# Swaps in a minibinder against the thioesterase YigI

The starting design was a 67-residue helical minibinder that lay across several strands and a loop of its target, the medium/long-chain acyl-CoA thioesterase YigI from the Terrabacteria group. All structures and binding changes described here were predicted by computation, and none was measured.

Target sequence: MTNAEVDRELVESLLTGPAYHQWLGLELLDARPGGVVIGMACRPDFGGNTDGTYVHGGLLATLADIAGDFALVTELGYGLPTIDLRVDYLRPAQPGDHLRATGTVVRRGRTLGVADVVVTNGDGRQLAVARGLYSTAAP

Starting design: GLHLGFLEAEDDEEALAEFRKEIEEIVRNGEDPDEKILEIMFEAHEHHPGVSFQELAEIVLDVEEEN

A model of the two together, with the target as the first chain:
């Protein structure tokens, strides 16, 4: 796979510019036409319970949402609002995990884009799968 | 303002068929369609909540590819 056809500097600036993405600690691991891999290290303050023994599922959803969006950004060059996100949670993430979200464009039209996302941990186990629907109508 | 056939549909399958007709007209006419398509999609889902955004999006994408 090659990143030669993607404006990686633009994609990275869009990924790392928002304060929310900076707070999450997102990292662009790969970008290709219609595809992206985004990393996120699970900090202890991402815990979903008092004992801090697992990551809140909402963090997996937010990572998936962003990765689906950014799969489309690799083709369009601008960020997109989310219309719908469906997440299947398969296995919990734990603090200390290094997550990877792989986003892939499924369909893209003038008005709408669909992307699939797989979230894996450092061992390559699937933690969540998602499908996002995004508006492609914006400049 | 709009009189949309899916607002009078008796079931979800009829609503989808009427929705498709509306999208076809908007795409065919070539006017500034993007905001109108999204508005109609949201309204179809609100009126027929048994129809998912994914089902509606597939229709929009199909029609756009065909035209």
């Amino acid at each position: 796979m090659t990143n030669a056809e993607v404006d990686r500097e633009l994609v990275e600036s869009l990924l790392t510019g928002p304060a929310y993405h900076q707070w999450l600690g997102l990292e662009l691991l790969d970008a290709r036409p219609g595809g992206v891999v985004i990393g996120m290290a699970c900090r202890p303050d991402f815990g979903g319970n008092t004992d801090g023994t697992y990551v809140h599922g909402g963090l997996l959803a937010t990572l998936a949402d962003i990765a689906g969006d950014f799969a489309l950004v690799t083709e369009l060059g601008y960020g997109l609002p989310t219309i719908d996100l469906r997440v299947d949670y398969l296995r919990p993430a734990q603090p200390g995990d290094h997550l990877r979200a792989t986003g892939t464009v499924v369909r893209r039209g003038r008005t709408l884009g669909v992307a699939d996302v797989v979230v894996t941990n450092g061992d390559g186990r699937q933690l969540a799968v998602a499908r996002g629907l995004y508006s492609t109508a914006a400049p | 303002g709009l009189h949309l056939g899916f607002l009078e549909a008796e079931d979800d399958e009829e609503a989808l068929a009427e929705f498709r007709k509306e999208i076809e007209e908007i795409v065919r006419n070539g006017e500034d369609p993007d905001e109108k398509i999204l508005e109609i999609m949201f309204e179809a889902h609100e009126h027929h909540p048994g129809v998912s955004f994914q089902e509606l999006a597939e229709i929009v994408l199909d029609v756009e590819e065909e035209n």

From binder helix 2, D34 hydrogen-bonded to target T111, I37 and L38 rested against that threonine, and M41 and F42 met target I83. From helix 3, F53, A57, V60 and L61 covered a hydrophobic patch formed by target I83, L112 and L133. Binder E58, D62 and E65 made salt bridges with target R107, while E64 hydrogen-bonded to the target loop at R110 and T111.

Each step applied swaps to the baseline, the best design up to that point.

## Step 1: D34L/D62E

With D34L/D62E, predicted binding was greatly reduced, and the starting design remained the baseline. D34 had hydrogen-bonded to target T111, which a leucine side chain cannot do, and D62 had paired with target R107. The variant could not be placed reliably, so its new contacts were unknown.

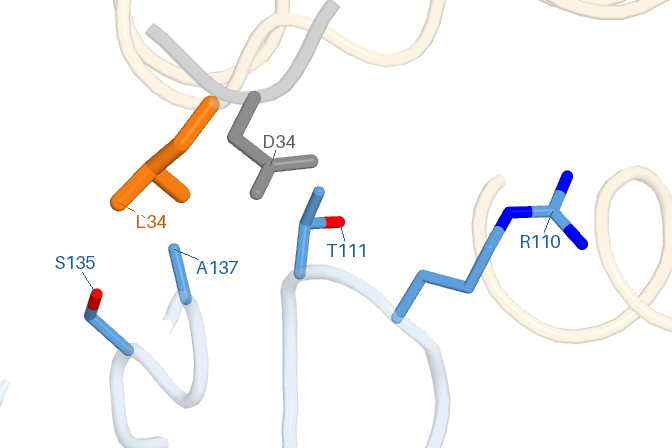
D34L beside target R110, T111, S135 and A137, with the old side chain gray, the new one orange and target residues blue. These views use one predicted model apiece and draw its polar contacts as dashes; some don't hold up in repeat predictions, and the text doesn't count them.

## Step 2: F42V/D62E/E65Q

The calculation strongly disfavored F42V/D62E/E65Q. The swaps shrank a side chain lying against target I83 and altered two partners of target R107, lengthening one and neutralizing the other. No dependable complex emerged to show which mattered.

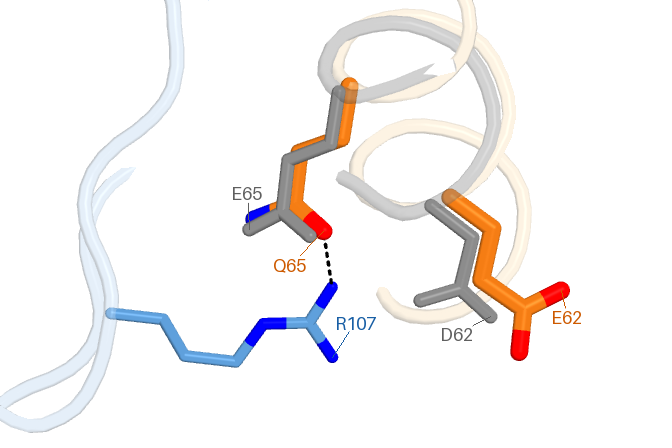
E65Q and D62E near target R107.

## Step 3: V27Q/E58W

V27Q/E58W was predicted to bind worse. Position 27, in helix 1, lost a glancing contact with target R110. W58 traded a salt bridge with target R107 for packing against V106, R107 and V114. Binder L61 gained a backbone hydrogen bond to R107, but E64 lost a bond to T111. The gains apparently did not repay the losses.

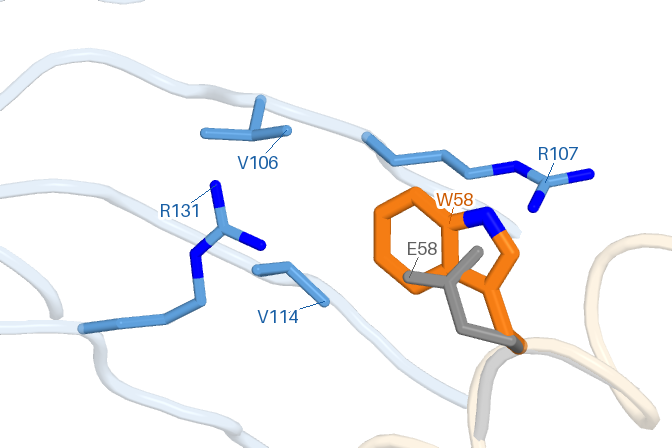
E58W with target V106, R107, V114 and R131.

## Step 4: E25R/D34S/Q54E

E25R/D34S/Q54E improved predicted binding and became the baseline. In helix 3, E54 formed a salt bridge with target R131, which glutamine had only rested against. S34 kept the hydrogen bond to target T111 and also nestled against it. Position 25, in helix 1, made no lasting contact before or after. The charge pair and the compact serine were both plausible contributors, but neither was tested alone.

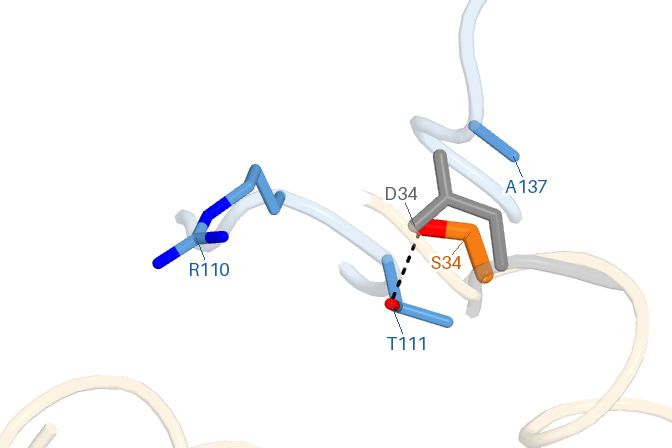
D34S beside target R110, T111 and A137.

## Step 5: M41R/D62N/E64F

The modelled interface deteriorated sharply with M41R/D62N/E64F. Arginine put a charge where methionine had met hydrophobic target I83 and L112, asparagine neutralized a partner of target R107, and phenylalanine could not supply E64's side-chain hydrogen bonds. Any of these might explain why the binder's position became uncertain.

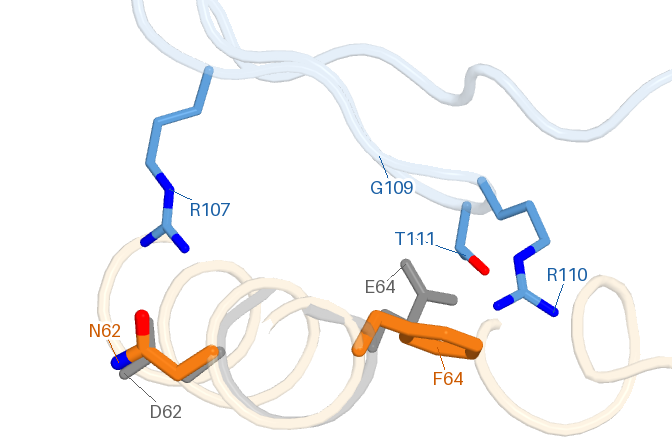
E64F and D62N laid onto the earlier design's pose, with target R107, G109, R110 and T111.

## Step 6: S34L/L38H

S34L/L38H was predicted to bind far worse. L34 still touched target T111 but lacked the hydrogen bond. H38 contacted target I83 instead of T111, while binder M41 and F53 both lost I83, suggesting that histidine disturbed the existing hydrophobic packing.

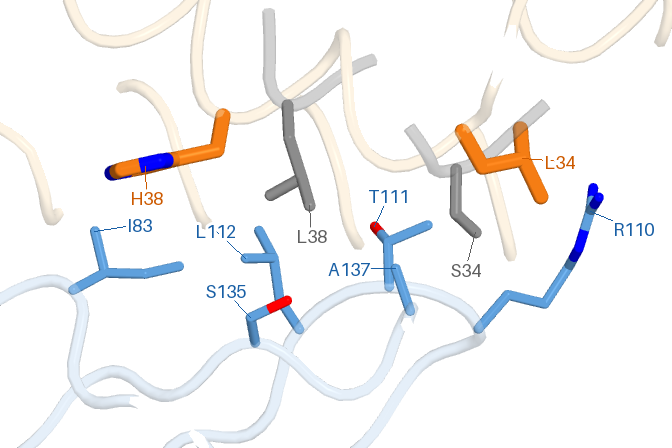
L38H and S34L with target I83, R110, T111, L112, S135 and A137.

## Step 7: L61S/E64Y

Predicted binding fell steeply with L61S/E64Y, and no trustworthy arrangement was found. Serine was probably too small to replace leucine against target R107 and L112, and tyrosine may have fitted poorly where glutamate had bonded to the loop backbone.

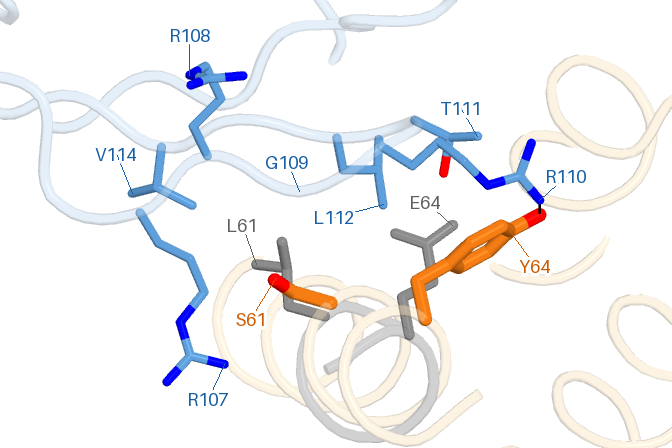
E64Y and L61S with target R107 through L112 and V114.

## Step 8: E54K/D62E

E54K/D62E was disfavored by the calculation. K54 lost the salt bridge to target R131 and found no stable partner, as expected between like charges. E62 kept its charge yet only grazed target R107, hinting that side-chain length mattered there.

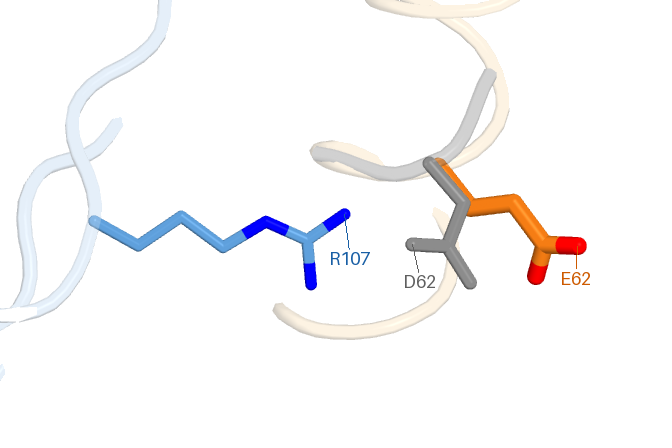
D62E beside target R107.

## Step 9: L38I/F53R/E54Y

L38I/F53R/E54Y reduced predicted binding. I38 kept target T111 and added I83, while R53 left I83 and formed a salt bridge with target D84. Y54 gave up the salt bridge to target R131 but packed broadly and hydrogen-bonded to the backbone of D84, R131 and L133. These richer contacts did not explain the result; perhaps the lost aromatic packing and original charge pair were worth more.

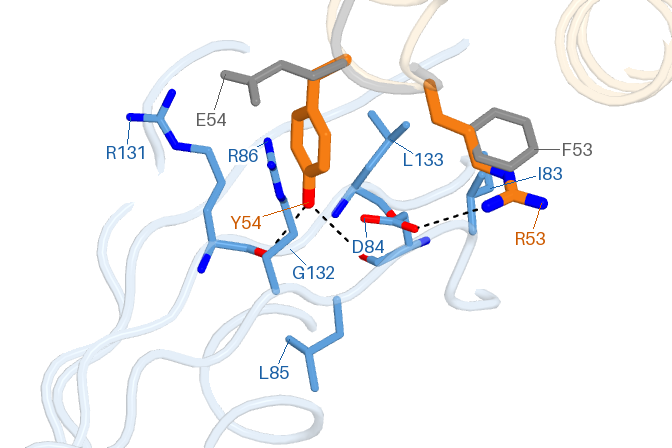
E54Y and F53R with target I83 through R86 and R131 through L133.

## Step 10: I26V/E43K

I26V/E43K was favored by the calculation and was carried forward as the new baseline. Neither position 26 in helix 1 nor position 43 in helix 2 held a persistent target contact, before or after. Direct contacts therefore offered no explanation, though an effect on the binder's own packing or charge was possible.

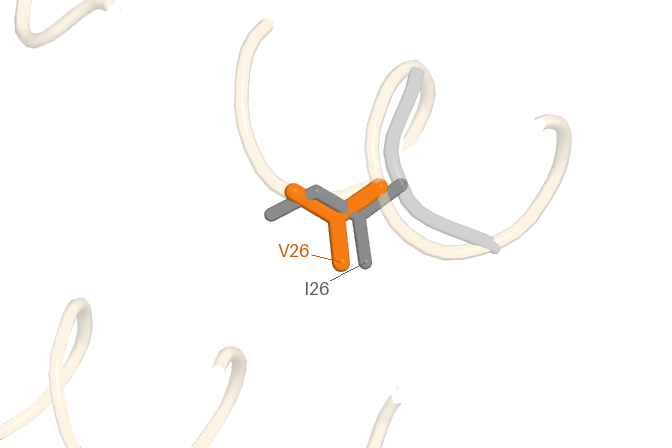
I26V, with no target residue close enough to draw.

## Step 11: F42L/E54L/E65N

F42L/E54L/E65N greatly reduced predicted binding. E54, which by now bridged target R86 as well as R131, gave way to a leucine that merely lay against V114 and R131. N65 lost the salt bridge to target R107, and both L42 and M41 lost target I83. Charge pairing and packing seemed to suffer together.

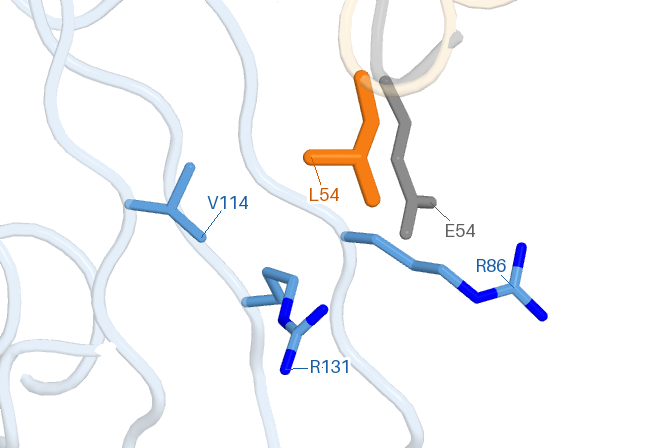
E54L with target R86, V114 and R131.

## Step 12: V27L/E64D

With V27L/E64D, the modelled interface deteriorated severely. Position 27 still only brushed target R110. D64 bonded to the R110 backbone and gained a salt bridge with that residue, but lost the hydrogen bonds to target T111. Binder S34 also lost its bond to T111, and I37 and L38 their packing there. Glutamate's extra methylene probably provided the reach needed to hold this loop.

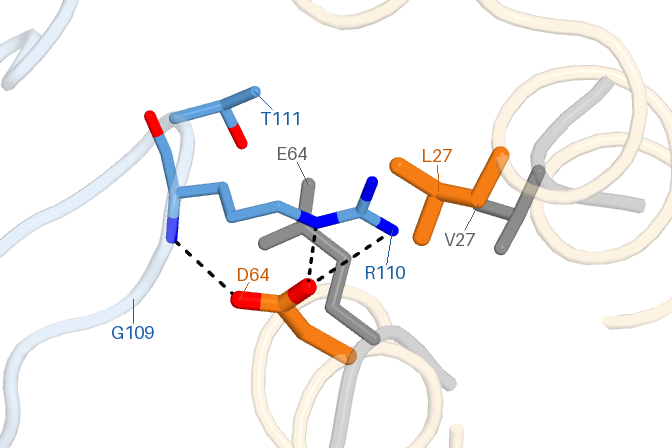
E64D and V27L near target G109, R110 and T111.

## Step 13: L38F/E64L

L38F/E64L was predicted to bind much worse, and its placement was unreliable. Leucine removed the carboxylate that had bonded to target R110 and T111, while phenylalanine may have been too bulky for L38's place against T111.

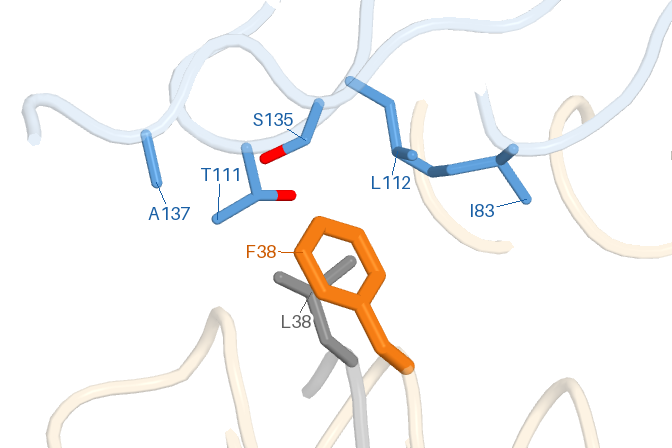
L38F with target I83, T111, L112, S135 and A137.

## Step 14: S34P/V60M

Predicted binding was reduced by S34P/V60M. Proline, lacking a hydroxyl, lost the bond to target T111 and touched A137 instead. M60 met target L112 as valine had, but binder E64 lost some backbone-mediated bonds to R110 and T111. A looser hold on the loop was a likely cause.

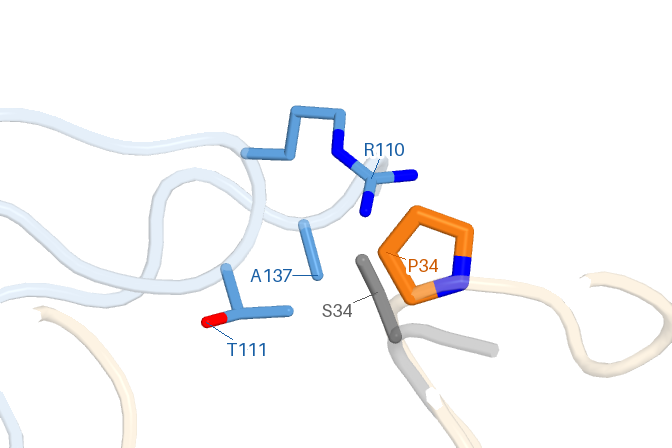
S34P beside target R110, T111 and A137.

## Step 15: M41V/F53K/E64T

M41V/F53K/E64T was heavily disfavored by the calculation. V41 no longer reached target I83 or L112, and K53 replaced packing against I83 with a hydrogen bond to its backbone. T64 only skimmed target R110. Both the hydrophobic patch and the loop appeared less well held.

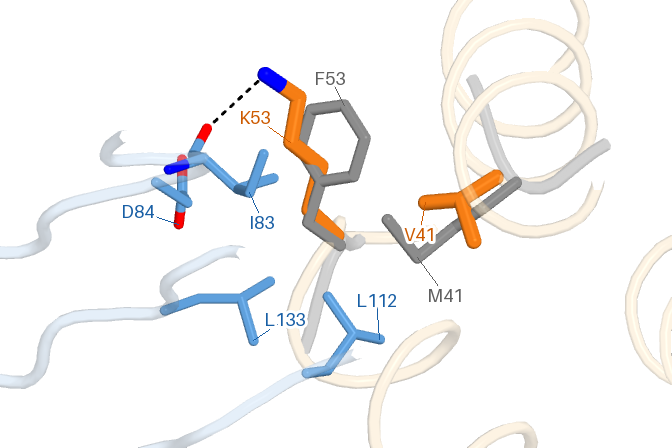
F53K and M41V with target I83, D84, L112 and L133.

## Step 16: S34L/L61E

S34L/L61E was predicted to bind far worse and yielded no credible complex. The hydroxyl that had bonded to target T111 was gone. Glutamate at 61, although near target R107, was presumably a poor substitute for leucine against nonpolar L112.

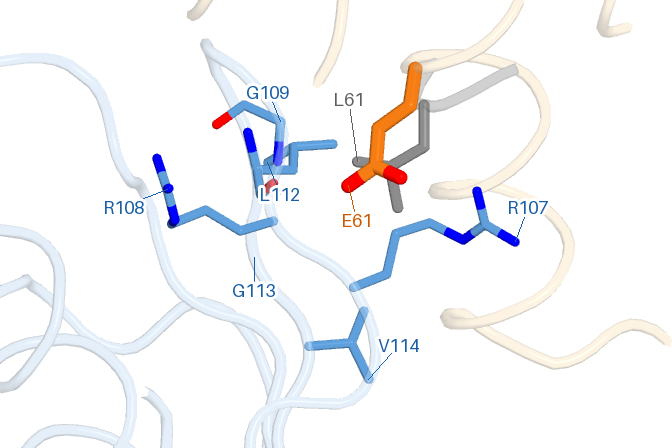
L61E with target R107, R108, G109, L112, G113 and V114.

## Step 17: A57V/L61F/E64T

A57V/L61F/E64T sharply reduced predicted binding. Larger side chains may have crowded target L133 at position 57 and target R107 and L112 at position 61, while threonine lacked E64's reach. With the binder's placement unresolved, these remained inferences.

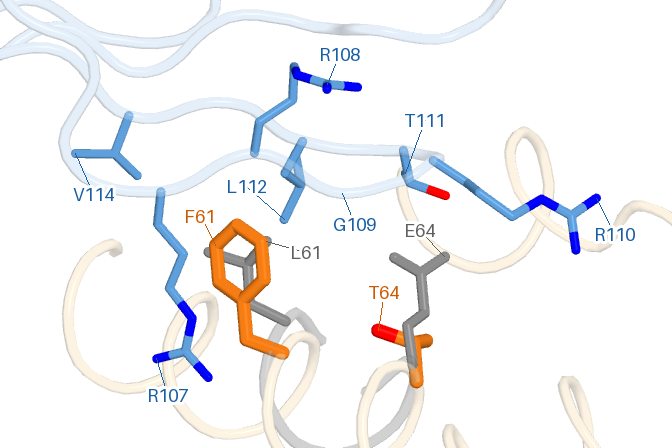
L61F and E64T with target R107 through L112 and V114.

## The final design and what the target favors

The best design came from step 10 and carried E25R/I26V/D34S/E43K/Q54E. It was predicted to bind far better than the start, with a confidently modelled interface.

Final design: GLHLGFLEAEDDEEALAEFRKEIERVVRNGEDPSEKILEIMFKAHEHHPGVSFEELAEIVLDVEEEN

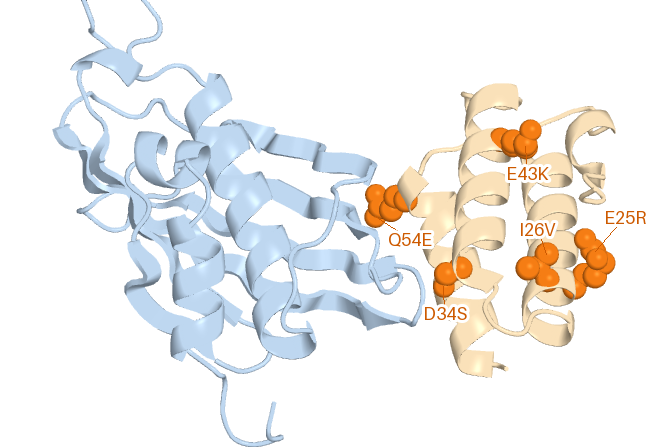
The final complex, with the target pale blue, the binder pale orange and side chains that differ from the start as orange spheres.

The predictions favored a hydrophobic center: binder M41, F42, F53, A57, V60 and L61 over target I83, L112 and L133. Around it they favored acids facing target arginines, with E54 at R86 and R131, and D62 and E65 at R107. The target's R110–T111 loop was best served by glutamate at 64 and a small hydrogen-bonding residue at 34, with I37 and L38 resting against T111.

Because swaps always came in groups, these preferences were inferred rather than isolated. The calculation disfavored designs that put charged or polar residues in the hydrophobic center, removed the acids facing the arginines, or placed leucine or proline at 34. Every design that replaced E64, even with aspartate, was predicted to bind far worse.